# Tuning a minibinder against a phage gp6-like connector protein

The target is the phage gp6-like head-tail connector protein from Bacillota.

Target sequence: MEDALILEKVKTALGVTGTYQDGTISFYIDEAKAYLKSAGIDQRVINSPASFGVIARGVADLWNYGSGSGQLSPYFKERAMQLSFEKGDGDV

Starting binder sequence: MSERDRERKRRLEEIIEEYESDPAADSEQARRVLRLLKEALRAIEAGNASKAEEYVLQLFAAR

Folding the sequences together gives this model.
Amino acid sequence: MEDALILEKVKTALGVTGTYQDGTISFYIDEAKAYLKSAGIDQRVINSPASFGVIARGVADLWNYGSGSGQLSPYFKERAMQLSFEKGDGDV
Amino acid sequence: MSERDRERKRRLEEIIEEYESDPAADSEQARRVLRLLKEALRAIEAGNASKAEEYVLQLFAAR
């Protein structure tokens, strides 16, 4: 469920329509999420709306307007650092 | 040091190295970002996550 939601939000952010690019964009979403996990971000935060903008930025970096020659930018990595301080749920 | 703090430290070091290794990143903005990242790293190493968060948030202040 959250995978379909994030996919549509990312497609909107990139200005992509139709489903032809879904596999490629989903691959980049997974790559951005893997980076966030490696930066110490709780999986629940990664799967929440708090991360949608950061994931979309990472996908935009990797997708690079369809060229596939991009890489995660310093800006994306800096946003990931900010997100690493977010709490996952109400518990400490 | 917590596992999250170790992961934060590792990623901070990675970003710092990326800026330091890129001679094209020789702008006033890049120098400010590098300074803030180093302060955040120092705070993490000192166990002060609140201070580290403060420096990280300053990365996004408008100029």

All structures and outcomes described here come from computational predictions of the binding interface, and none has been measured.

## 1. Position 8

With isoleucine in place of Arg8, in the binder's first helix, predicted binding is greatly reduced. The arginine lies against the target's Met81, Ser84 and Phe85 and hydrogen-bonds to Ser84. Isoleucine is shorter and cannot form those bonds, which may explain why this candidate cannot be placed reliably on the target.

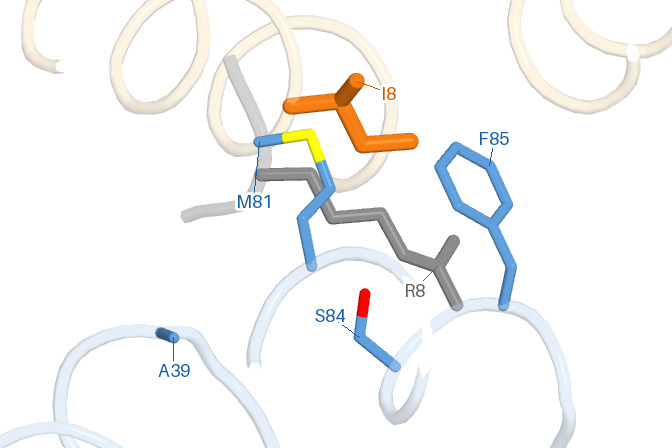
Isoleucine (new side chain, orange) in place of Arg8 (old, gray), with target residues Ala39, Met81, Ser84 and Phe85 in blue. Only one of the repeated predictions is pictured each time, with dashes for its possible hydrogen bonds; the description keeps to bonds found in a majority of the models.

## 2. Positions 12 and 56

This candidate has valine in place of Leu12 and glutamine in place of Val56, and it ranks far lower. In the parent sequence, both residues touch the target's Met81, and Val56, in the third helix, also meets target Gln82 and Phe85. The new binding geometry is uncertain. Either mutation could weaken this hydrophobic cluster.

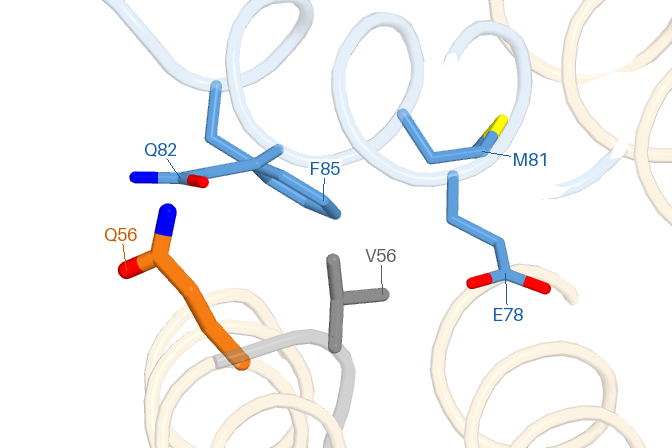
Glutamine in place of Val56, overlaid on the parent's pose, with target Glu78, Met81, Gln82 and Phe85.

## 3. Position 60

Threonine in place of Phe60, in the binder's terminal loop, leaves predicted binding essentially unchanged, so the parent sequence stays. The ring's packing against target Tyr75, Glu78, Arg79 and Gln82 gives way to hydrogen bonds to Gln82 from the threonine and the binder's Val56 backbone. The exchange appears roughly even.

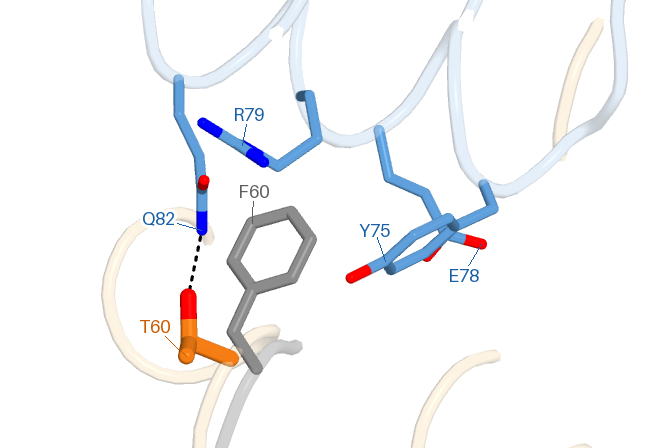
Threonine in place of Phe60, with target Tyr75, Glu78, Arg79 and Gln82.

## 4. Position 60

Proline in place of Phe60 improves predicted binding and joins the parent sequence. Proline only grazes target Tyr75, but the binder's Glu14, Glu18 and Val56 backbone gain contacts with target Lys77, Pro74 and Gln82, respectively, while binder Ala52 leaves target Phe85. Proline may help by restricting the loop's shape.

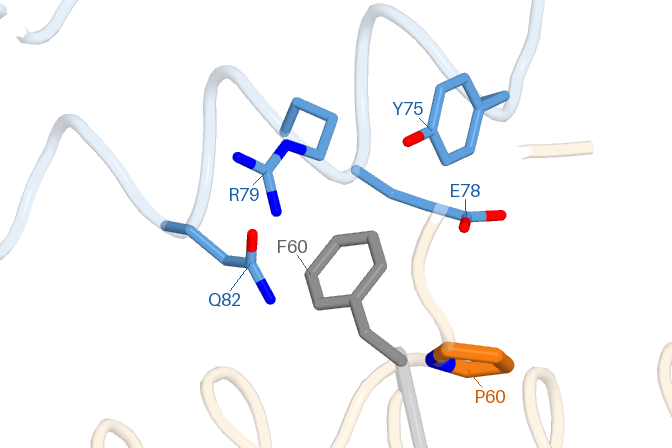
Proline in place of Phe60, with target Tyr75, Glu78, Arg79 and Gln82.

## 5. Position 19

Phenylalanine in place of Tyr19, in the first helix, ranks lower. The ring still rests on target Pro74 and now meets Tyr75, but without a hydroxyl it cannot hydrogen-bond to target Glu78. Binder Leu59 also loses contact with that glutamate. These losses seem to outweigh the contacts gained elsewhere.

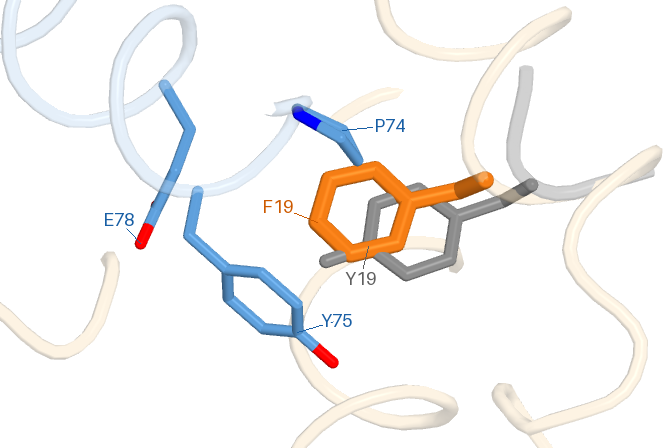
Phenylalanine in place of Tyr19, with target Pro74, Tyr75 and Glu78.

## 6. Position 37

Predicted binding is sharply reduced by serine in place of Leu37, in the second helix. Neither residue has a lasting contact with the target, although binder Glu14 stops packing against target Lys77. A small polar side chain may undermine the hydrophobic core that positions the binding helices.

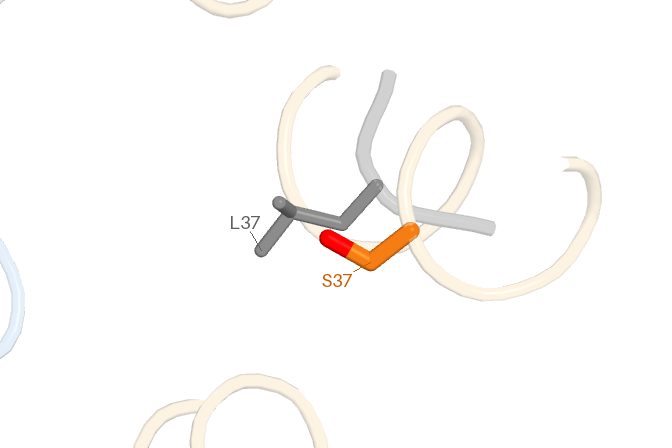
Serine in place of Leu37, with no target residue near enough to show.

## 7. Position 41

The candidate with valine in place of Leu41, also in the second helix, ranks higher and becomes the parent sequence. Neither side chain steadily touches the target. However, binder Arg4 gains packing against target Gly40 and a hydrogen bond to the Gly88 backbone, and binder Ala52 returns to target Phe85. The smaller, still hydrophobic residue may let the helices settle differently.

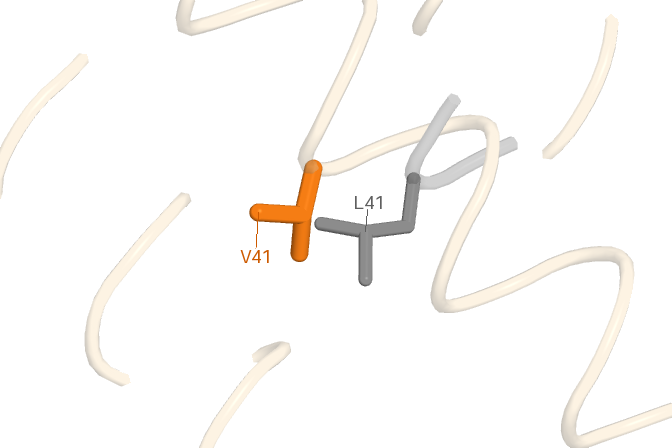
Valine in place of Leu41, with no target residue near enough to show.

## 8. Position 7

Alanine in place of Glu7, in the first helix, reduces predicted binding. The glutamate only brushes target Lys37, Ser38 and Gly40, and alanine makes no consistent contact. The cost may lie with its neighbors: binder Arg4 loses its hold on target Gly40, and binder Arg8 loses a hydrogen bond to target Ser84.

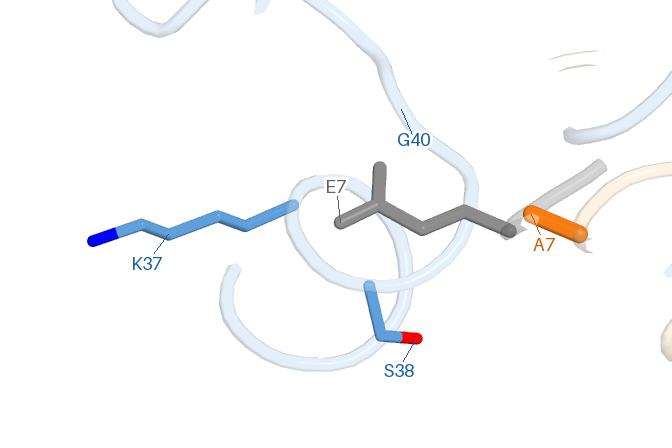
Alanine in place of Glu7, with target Lys37, Ser38 and Gly40.

## 9. Position 21

With threonine in place of Ser21, the candidate ranks about level with the parent sequence and is not kept. Neither of these similar side chains engages the target from this spot in the first helix.

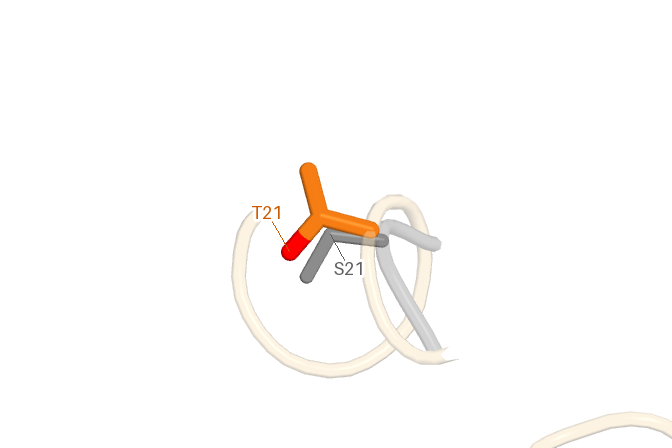
Threonine in place of Ser21, with no target residue near enough to show.

## 10. Positions 7 and 11

Alanine in place of Glu7, together with valine in place of Arg11, improves predicted binding, and both mutations are carried forward. Ala7 now rests on target Ala39. Val11 gives up the arginine's contacts with target Ser38, keeps Tyr35 and Ala39, and adds Met81. The binder's Arg10 and Glu14 gain hydrogen bonds to the target's Ser38 backbone and Tyr35, respectively.

Because Ala7 alone ranks lower, valine makes the difference in this pairing, plausibly by fitting a largely hydrophobic patch. Its effect without Ala7 is untested.

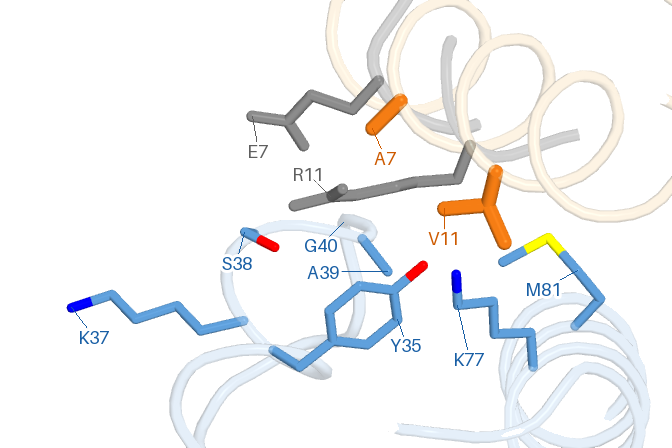
Valine in place of Arg11 and alanine in place of Glu7, with target Tyr35, Lys37, Ser38, Ala39, Gly40, Lys77 and Met81.

## 11. Positions 19 and 59

A candidate combining serine in place of Tyr19 with aspartate in place of Leu59 ranks lower. Serine loses the tyrosine's contacts with target Pro74 and Glu78. In the loop, aspartate keeps the backbone hydrogen bond to target Gln82 but sets a negative charge beside Glu78, where leucine offers packing. Either mutation could be responsible.

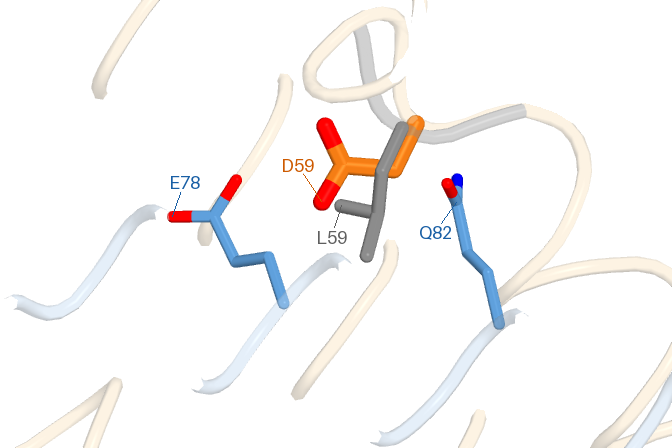
Aspartate in place of Leu59, with target Glu78 and Gln82.

## 12. Position 56

Arginine in place of Val56 greatly reduces predicted binding. Valine nestles among target Met81, Gln82 and Phe85, whereas arginine yields no dependable model of the complex. As with the glutamine in candidate 2, a longer polar side chain probably fits this site poorly.

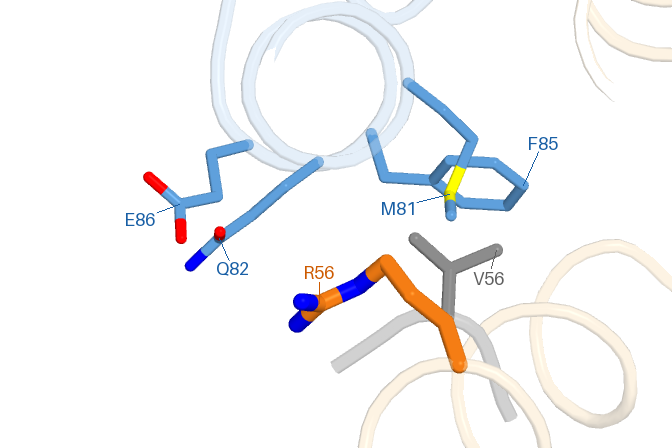
Arginine in place of Val56, with target Met81, Gln82, Phe85 and Glu86.

## 13. Positions 19 and 59

With glutamate in place of Tyr19 and lysine in place of Leu59, the candidate ranks far lower. Lysine forms a salt bridge with target Glu78, but the new glutamate brings a like charge to that same residue instead of tyrosine's hydrogen bond. Binder Arg4 also loses target Gly88. Repulsion may contribute, although the two mutations cannot be judged separately.

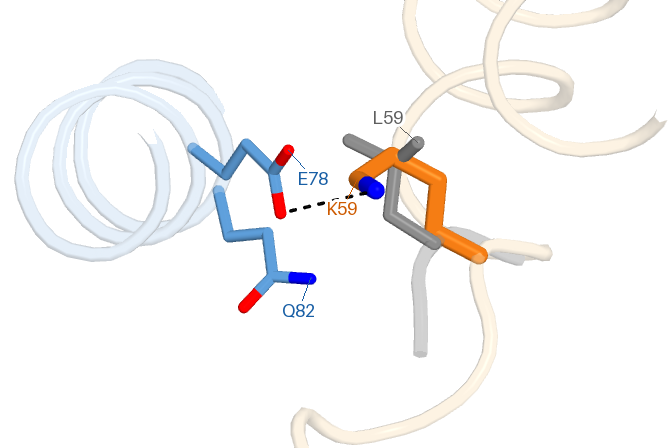
Lysine in place of Leu59, with target Glu78 and Gln82.

## 14. Position 57

Predicted binding is reduced with asparagine in place of Leu57, in the third helix. Leucine leans on target Glu86, while the more polar asparagine only skims Gln82. That lost packing may explain the result, along with binder Arg4 parting from target Gly88.

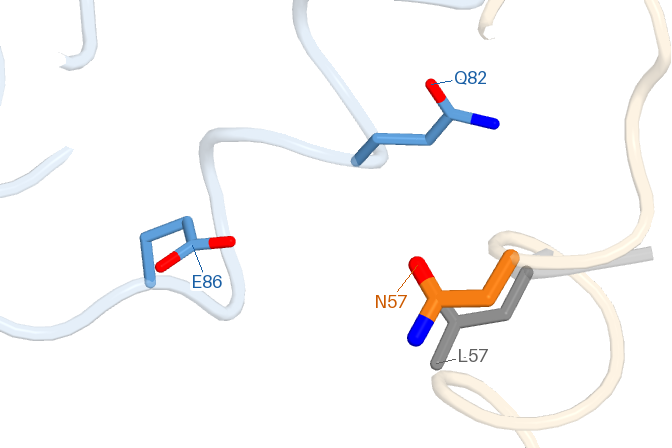
Asparagine in place of Leu57, with target Gln82 and Glu86.

## 15. Position 7

Tyrosine in place of Ala7 ranks lower. It keeps the contact with target Ala39 and extends to Gly40, but binder Arg4 loses both target Gly40 and Gly88. The bulky ring may be displacing a more useful neighbor.

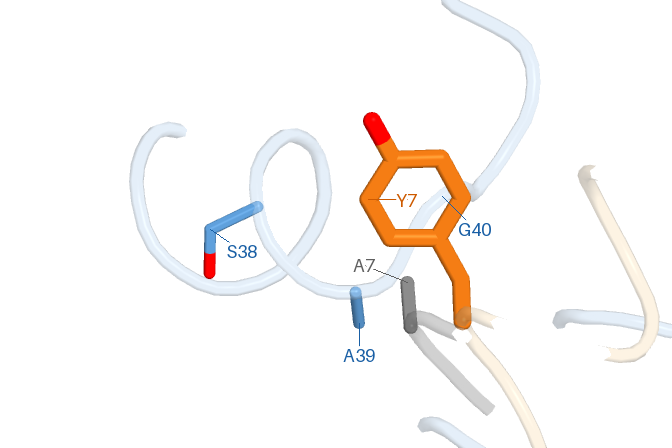
Tyrosine in place of Ala7, with target Ser38, Ala39 and Gly40.

## 16. Position 15

Leucine in place of Ile15, in the first helix, strongly reduces predicted binding. Leucine retains packing against target Lys77 and Glu78 and adds Pro74, while binder Arg4 loses target Gly88. These contacts do not readily explain so large a drop.

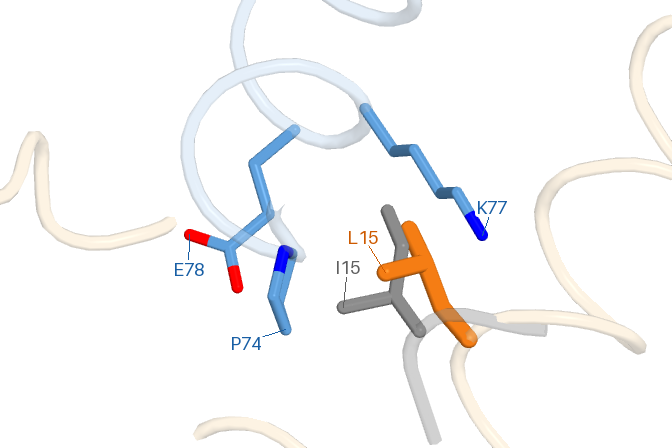
Leucine in place of Ile15, with target Pro74, Lys77 and Glu78.

## 17. Position 52

The candidate with arginine in place of Ala52, in the third helix, ranks far lower. Arginine still touches target Phe85 and adds a salt bridge to Asp89, so the contacts leave the result unexplained. An extra salt bridge does not guarantee a higher rank.

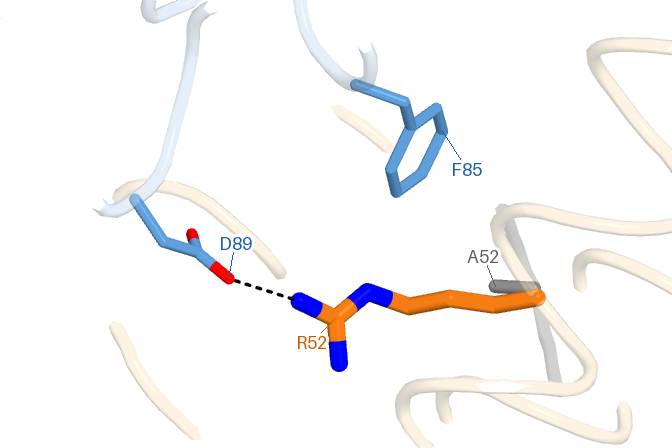
Arginine in place of Ala52, with target Phe85 and Asp89.

## The resulting design

Candidate 10 is the best overall and ranks far higher than the starting binder, with a confidently predicted interface. It carries alanine in place of Glu7, valine in place of Arg11, valine in place of Leu41 and proline in place of Phe60.

Final binder sequence: MSERDRARKRVLEEIIEEYESDPAADSEQARRVLRLLKEAVRAIEAGNASKAEEYVLQLPAAR

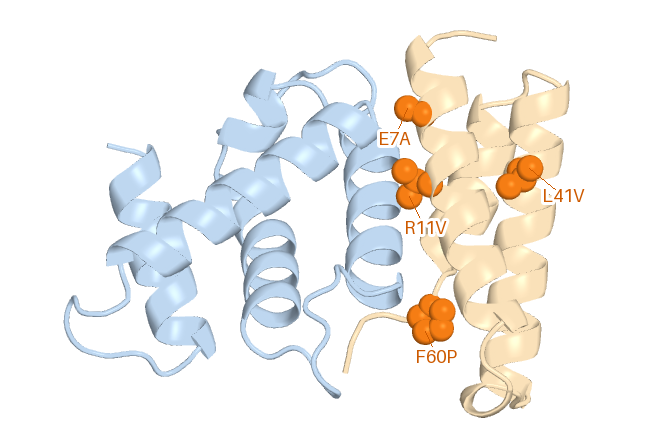
The final complex, with the target in pale blue, the binder in pale orange and the mutated side chains as orange spheres.

## What this target wants from a binder

The predictions favor compact hydrophobic side chains around the target's Met81 and Phe85, supplied by the binder's Val11, Leu12, Ala52 and Val56, with Leu57 alongside. Alanine is favored at binder position 7 when paired with Val11.

Polar contacts surround this center. Binder Arg8 hydrogen-bonds to target Ser84, binder Arg4 to the target's Gly88 backbone, and binder Tyr19 to target Glu78, while the binder's Glu14 and Glu18 pair with target Lys77. Elsewhere in the binder, the predictions prefer isoleucine over leucine at 15, proline at 60, and leucine at 37 and valine at 41 away from the interface.

They argue against long polar or charged side chains at binder positions 52 and 56, a bulky ring at 7, and polar replacements at 37 and 57. They also disfavor giving up the hydrogen bonds of Arg8 or Tyr19 and, on the evidence of paired mutations only, placing acidic residues beside the target's Glu78.